Fitting a minibinder to the helices of a DNA repair methyltransferase

A protein surface that mixes oily side chains with charged ones asks two things of a binder: cover the hydrocarbon closely, and leave each charge with either a partner or access to water. That is the problem on this largely helical face of methylated-DNA--[protein]-cysteine S-methyltransferase from Mycetocola, and the binder here has 69 residues with which to solve it. All structures and binding effects are model predictions, so experiments might show something different.

Target: MLASAAGVVRLTFAEAGGTSGALAHLAAGLRIAPERSRAHVGLALEQLREYIAHQRRRFDLPIDLGPFGLYHREVLGFLPRLRYGHTVSYGEVASATGRPLAMRAVGAACALNPVPIIFPCHRVIHADGSLGGHIAGTWVKHALLTHEGVFDE

Starting binder: SKELKKKKKSYLKALKKSFKELKKEYGDDDDFEDLKKKYKNLDIEFAKRMFGLNISEEEFDKGVGFNEN

At the start, the binder's second helix lies along target Leu45, Leu48 and Ile52 and reaches Trp139, while binder Asp29 and Asp31 form salt bridges with target Arg38. Each mutant changes the binder and is compared with the template, the best design so far.

What does Glu21Lys/Asp43Phe do to the starting design? Prediction: it ranks far better and becomes the template. Neither old residue holds a steady contact. Now Phe43 packs against target Val9, while Lys21 only grazes target Leu30. The binder shifts, bringing its Leu42 onto target Leu45 as its Tyr39 loosens. Replacing a carboxylate with a ring beside a nonpolar surface is a plausible source of the gain, though the two mutations are not tested apart.

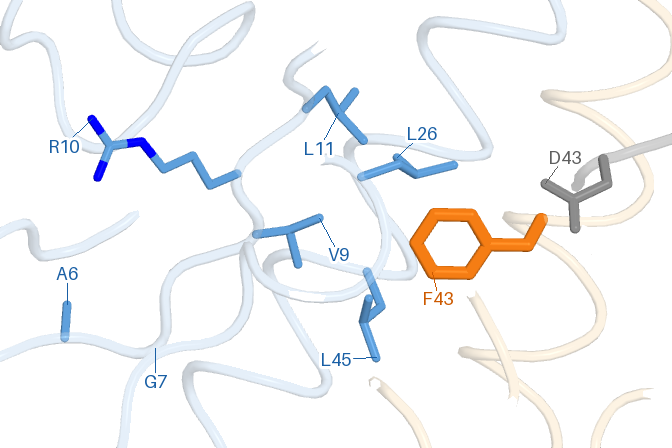
Asp43Phe near target Val9, Leu11 and Leu45, with the old side chain gray, the new one orange and target residues blue. The close-ups each come from a single predicted structure, whose polar contacts are dashed; the discussion ignores those that don't recur across predictions.

How does Phe43Leu/Met50Ile compare? Prediction: this mutant ranks worse, and the template stays. Leu43 loses the ring's contact with target Val9. Ile50 keeps methionine's partners, target Ile52 and His147, and adds Ala143. The contacts suggest that leucine is too short to stand in for phenylalanine.

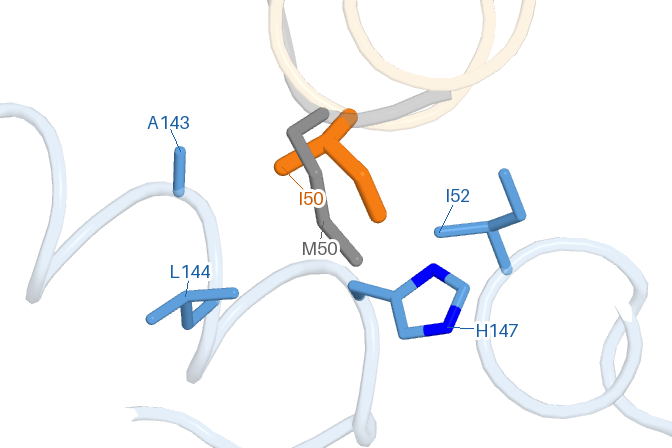
Met50Ile beside target Ile52, Ala143 and His147, with the old binder laid onto the new pose.

What about Ala14Gly/Tyr39Phe? Prediction: it scores below the template and is dropped. Position 14 has no steady contact either way, and both rings at 39 just brush target Leu45. The pose moves, but the contacts do not explain the loss. Glycine's flexibility may destabilize the first helix.

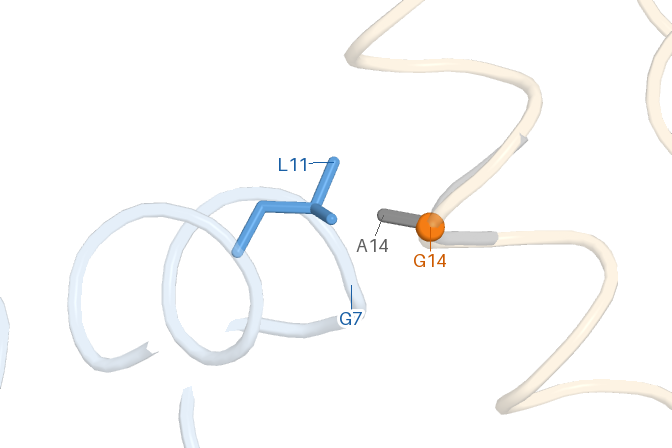
Ala14Gly near target Gly7 and Leu11, with the old binder laid onto the new pose.

Where does Lys38Gln/Met50Val land? Prediction: it is superior by the score and takes over as template. Gln38 keeps lysine's packing against target Gly42 and Leu45 and adds a hydrogen bond to the Gly42 backbone. Val50 retains target Ile52 and His147 and gains Ala143 as the pose adjusts. Isoleucine made those same contacts in a losing mutant, so they alone cannot account for the improvement.

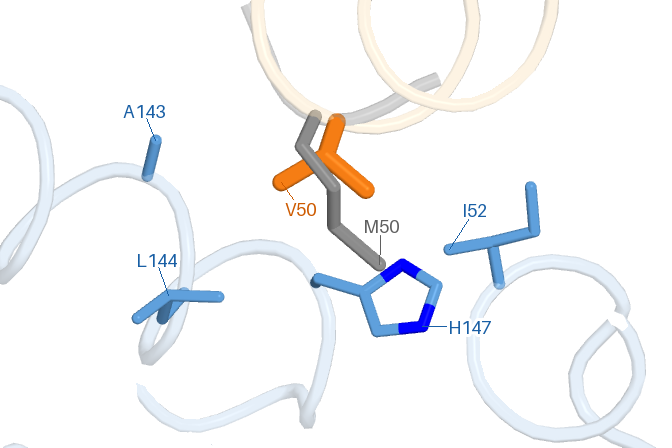
Met50Val among target Ile52, Ala143, Leu144 and His147, with the old binder laid onto the new pose.

What happens with Tyr26Lys/Leu42Glu? Prediction: it ranks far worse and is discarded. In the template, Tyr26 rests on target Ser37, Arg38 and Val41, and Leu42 on target Leu45, Leu48 and Arg49. The mutant has no reliable pose from which to read new contacts. Both mutations put a charge where a side chain was packed, and shedding water from those charges is probably costly.

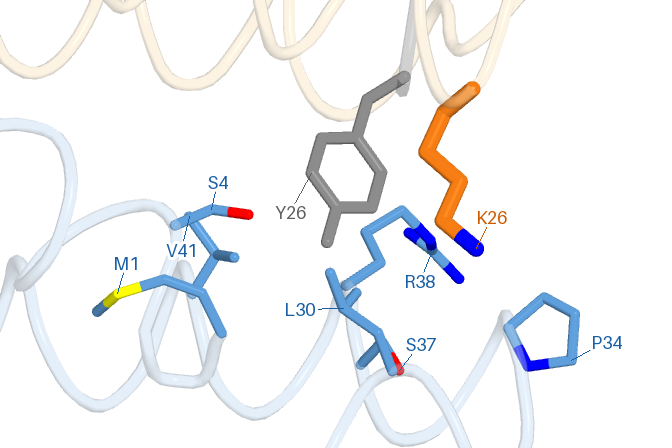
Tyr26Lys near target Ser37, Arg38 and Val41, with the mutant laid onto the earlier design's pose.

How does Lys7Arg/Tyr26Phe fare? Prediction: predicted affinity increases, and this is the new template. Arg7 lies against target Trp139, as lysine did, and its flat, charged end may suit the indole ring. Phe26 keeps tyrosine's partners and adds target Ser4, so the hydroxyl appears dispensable. Nearby, binder Asp31 gains a backbone hydrogen bond to target Arg38, while binder Asp29 stops packing there. Either mutation could be responsible for the gain.

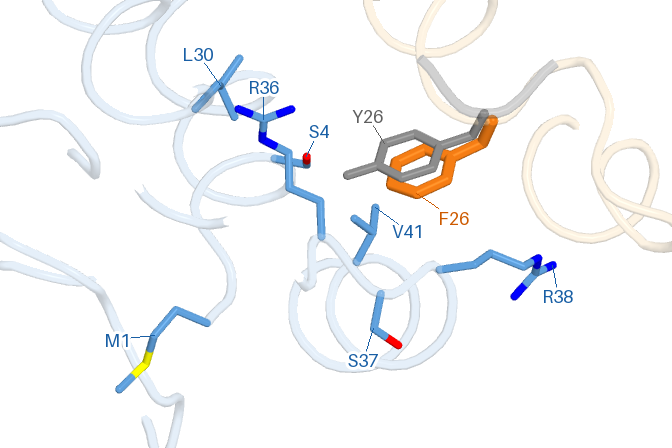
Tyr26Phe with target Ser4, Ser37, Arg38 and Val41.

Does Lys17Gln/Lys21Met change the ranking? Prediction: it scores about level, so the template is kept. Gln17 gives up lysine's salt bridge to target Glu15. Position 21 stays marginal, trading light touches on target Leu11 and Leu30 for one on Leu2. The salt bridge seems to contribute little, unless methionine offsets its loss.

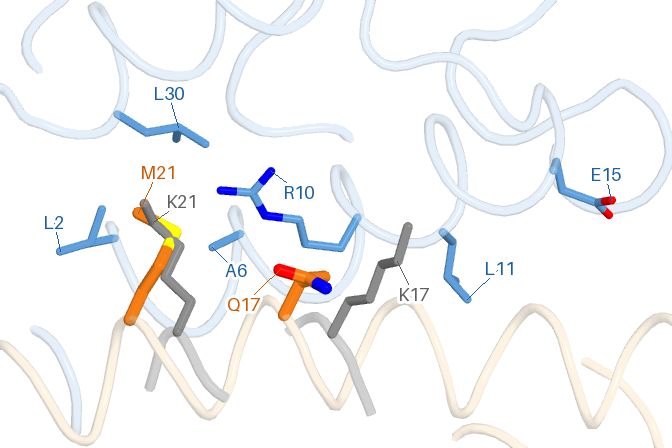
Lys17Gln and Lys21Met near target Leu2, Leu11, Glu15 and Leu30.

What follows from Asp31Tyr/Tyr39Leu? Prediction: the result is inferior by the score and is not kept. Tyr31 packs against target Arg38 but lacks aspartate's salt bridge and backbone hydrogen bond. Leu39 still meets target Val8, as tyrosine did. In the shifted pose, binder Phe26 leaves target Ser37, Arg38 and Val41, hinting that the charge pair helps seat this end of the binder.

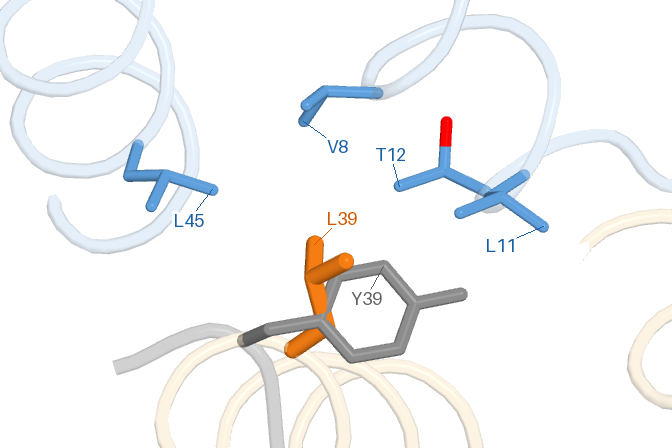
Tyr39Leu near target Val8, Thr12 and Leu45.

And Leu22Lys/Leu42Ile? Prediction: predicted affinity decreases sharply, leaving the template in place. Lys22 loses leucine's faint contacts with target Val8 and Val41. Ile42 keeps target Leu45, Leu48 and Arg49, yet the binder moves, and its Gln38 loses the hydrogen bond to target Gly42. A charge in a nonpolar spot, or isoleucine's branch close to the backbone, could disturb how the helices sit.

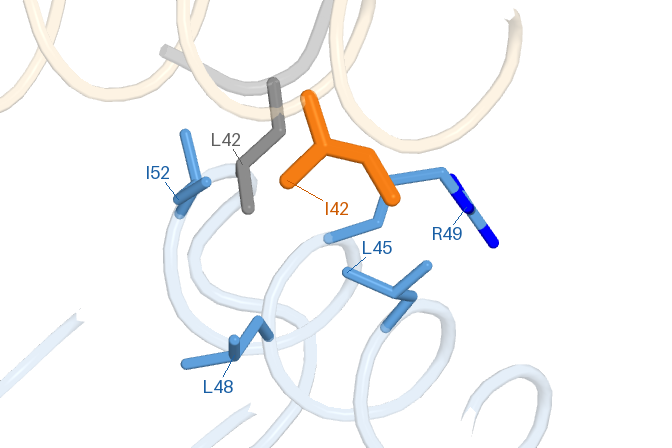
Leu42Ile against target Leu45, Leu48, Arg49 and Ile52.

How does Glu45Leu/Val50Tyr rank? Prediction: far below the template, so it is set aside. Leu45 touches target Ile52, just as glutamate did. Tyr50 keeps Ile52 and hydrogen-bonds to target His147, but loses valine's contacts with target Ala143 and Leu144. Binder Phe43 and Phe46 also come off target Leu45 and Ile117, respectively. The ring may be too bulky here, displacing more than its hydrogen bond repays.

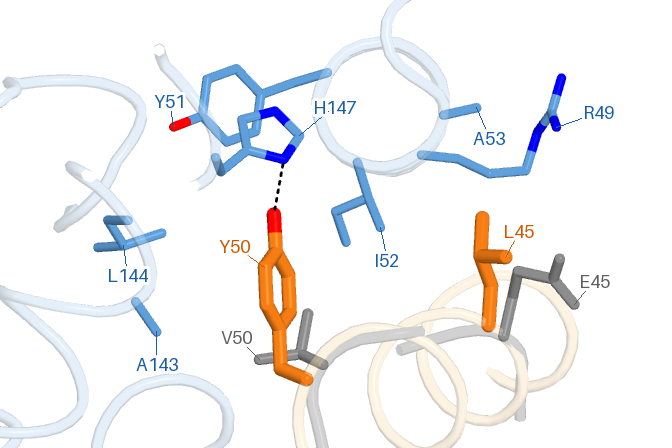
Glu45Leu and Val50Tyr near target Ile52, Ala143, Leu144 and His147, with the old binder laid onto the new pose.

What is the effect of Asp31Glu/Gln38Arg? Prediction: the ranking is essentially unchanged, and the template stands. Glu31 preserves the salt bridge to target Arg38, whose backbone hydrogen bond now involves binder Phe26 instead. The binder's new Arg38 bonds to the backbone of target Gly42, as glutamine did. Both positions seem to accept a longer side chain that does the same polar job.

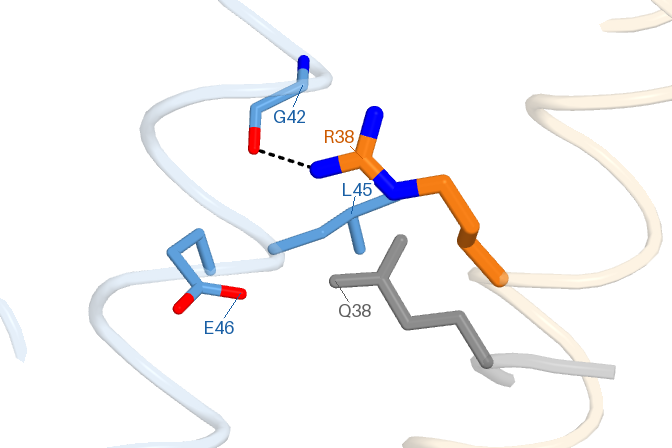
Gln38Arg beside target Gly42, Leu45 and Glu46.

How about Leu15Trp/Asp31Ser? Prediction: it ranks much worse and goes no further. Trp15 packs on target Thr12, like leucine, but binder Ala14 loses its contact there. Ser31 offers target Arg38 a hydrogen bond in place of a salt bridge, and binder Gln38 loses its bond to target Gly42. Crowding at 15 and the missing charge at 31 are both plausible causes.

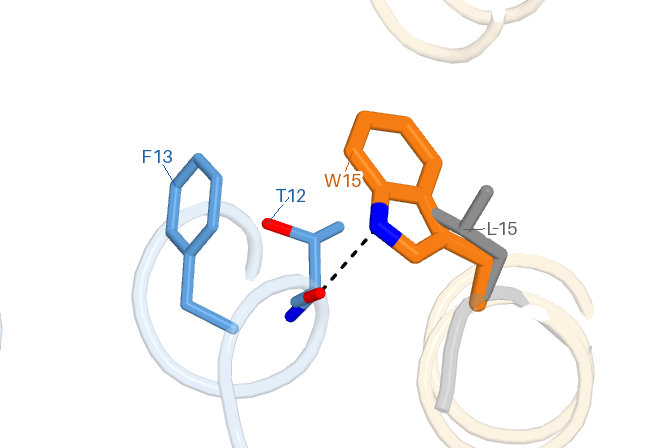
Leu15Trp next to target Thr12 and Phe13.

Where does Gln38Lys/Tyr39Gln stand? Prediction: it is far inferior by the score, and the template holds. Lys38 drops the hydrogen bond to target Gly42 and only skims target Leu45 and Arg49. Gln39 leaves tyrosine's partner, target Val8, for Leu45 and a backbone hydrogen bond with target Met1. Binder Phe26 slips off target Ser37 and Val41, so the new contacts seem a poor trade for the old arrangement.

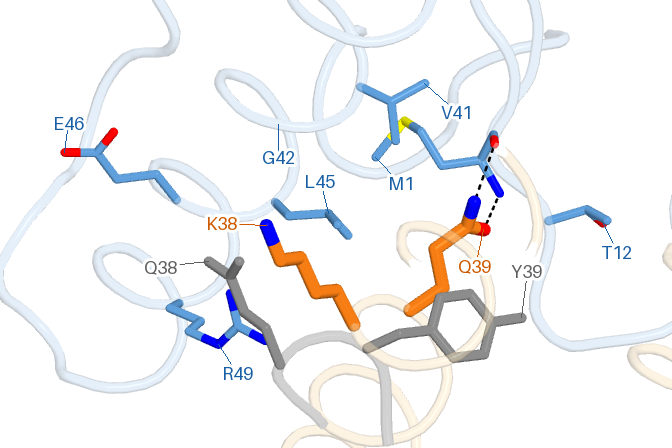
Gln38Lys and Tyr39Gln near target Met1, Gly42, Leu45 and Arg49.

What does Arg7Phe/Phe43Leu bring? Prediction: a large decrease in predicted affinity, so neither mutation is kept. Phe7 still meets target Trp139, though without arginine's positive charge. Leu43 holds no steady contact, whereas phenylalanine now spans target Thr12 and Leu45 in the template. Leucine at 43 has lost contact in two different pairings, which strengthens the case for the ring.

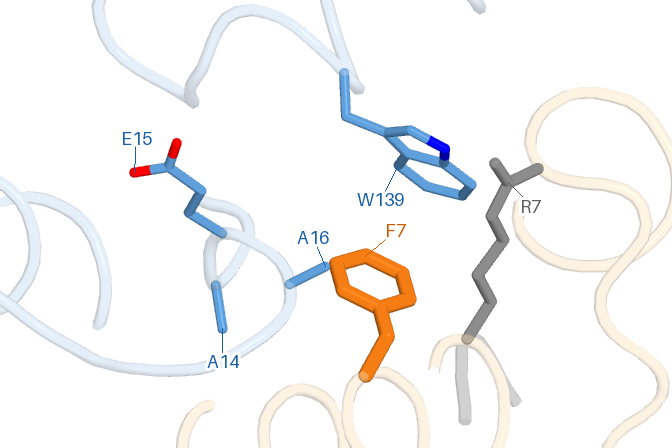
Arg7Phe near target Glu15, Ala16 and Trp139.

How does Leu15Val/Leu22Phe perform? Prediction: it scores far below the template and is rejected. Val15 hardly reaches target Thr12, where leucine packed, while Phe22 presses on target Val8, which leucine only brushed. Binder Asp31 and Gln38 lose their backbone hydrogen bonds to the target, and binder Phe43 leaves target Leu45. The two leucines may set the spacing between the proteins.

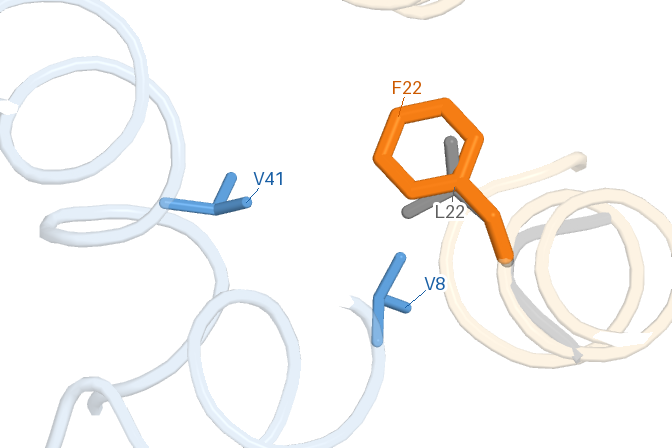
Leu22Phe beside target Val8 and Val41.

What comes of Tyr39Val/Leu53Asp? Prediction: it ranks far worse, and the template is unchanged. Val39 keeps only a trace of tyrosine's contact with target Val8, and Asp53 loses leucine's light touch on target Trp139. The pose shifts, pulling binder Phe26 off target Ser37 and Val41. Lost nonpolar bulk at either position could explain the drop.

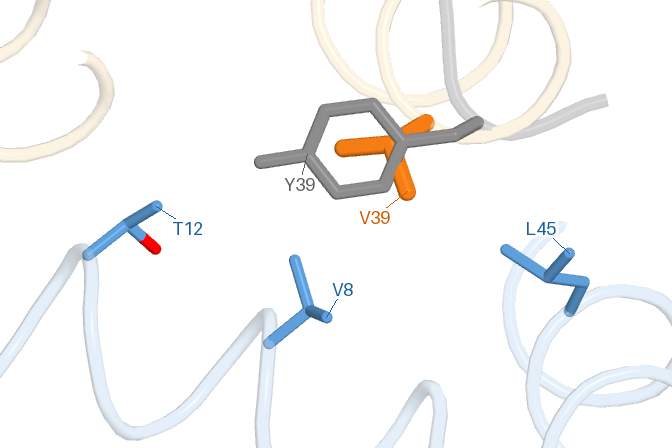
Tyr39Val near target Val8, Thr12 and Leu45.

The best design overall carries Lys7Arg/Glu21Lys/Tyr26Phe/Lys38Gln/Asp43Phe/Met50Val. It ranks far better than the start, and its interface is predicted with confidence.

Best binder: SKELKKRKKSYLKALKKSFKKLKKEFGDDDDFEDLKKQYKNLFIEFAKRVFGLNISEEEFDKGVGFNEN

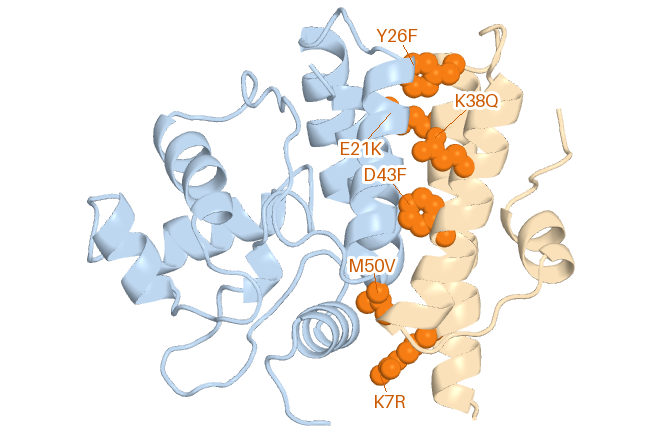
The whole final complex, with the target pale blue, the binder pale orange and the side chains that differ from the start as orange spheres.

The predictions favor a nonpolar stripe along the binder's second helix, although paired mutations leave each individual preference tentative. Binder Leu42 covers target Leu45 and Leu48, Phe43 spans target Thr12 and Leu45, and a compact Val50 fits among target Ile52, Ala143, Leu144 and His147. Binder Phe46 and Phe51, never varied, extend the stripe to target Phe13, Ile117 and Trp139. Elsewhere, the favored binder has a ring at 26 against target Val41, tyrosine at 39 against target Val8, and leucines at 15 and 22.

Among polar positions, the predictions favor an acid at binder 31 for target Arg38, glutamine or arginine at binder 38 for the backbone of target Gly42, and perhaps arginine at binder 7 against target Trp139. Positions 17 and 21 look more forgiving. They argue against new charges at 22, 26, 42 or 53, shrinking the ring at 39 or 43, and bulky rings at 15, 22 or 50. Even a swap as mild as leucine to isoleucine at 42 deserves caution, since a side chain can keep all its own contacts while others are lost across the interface.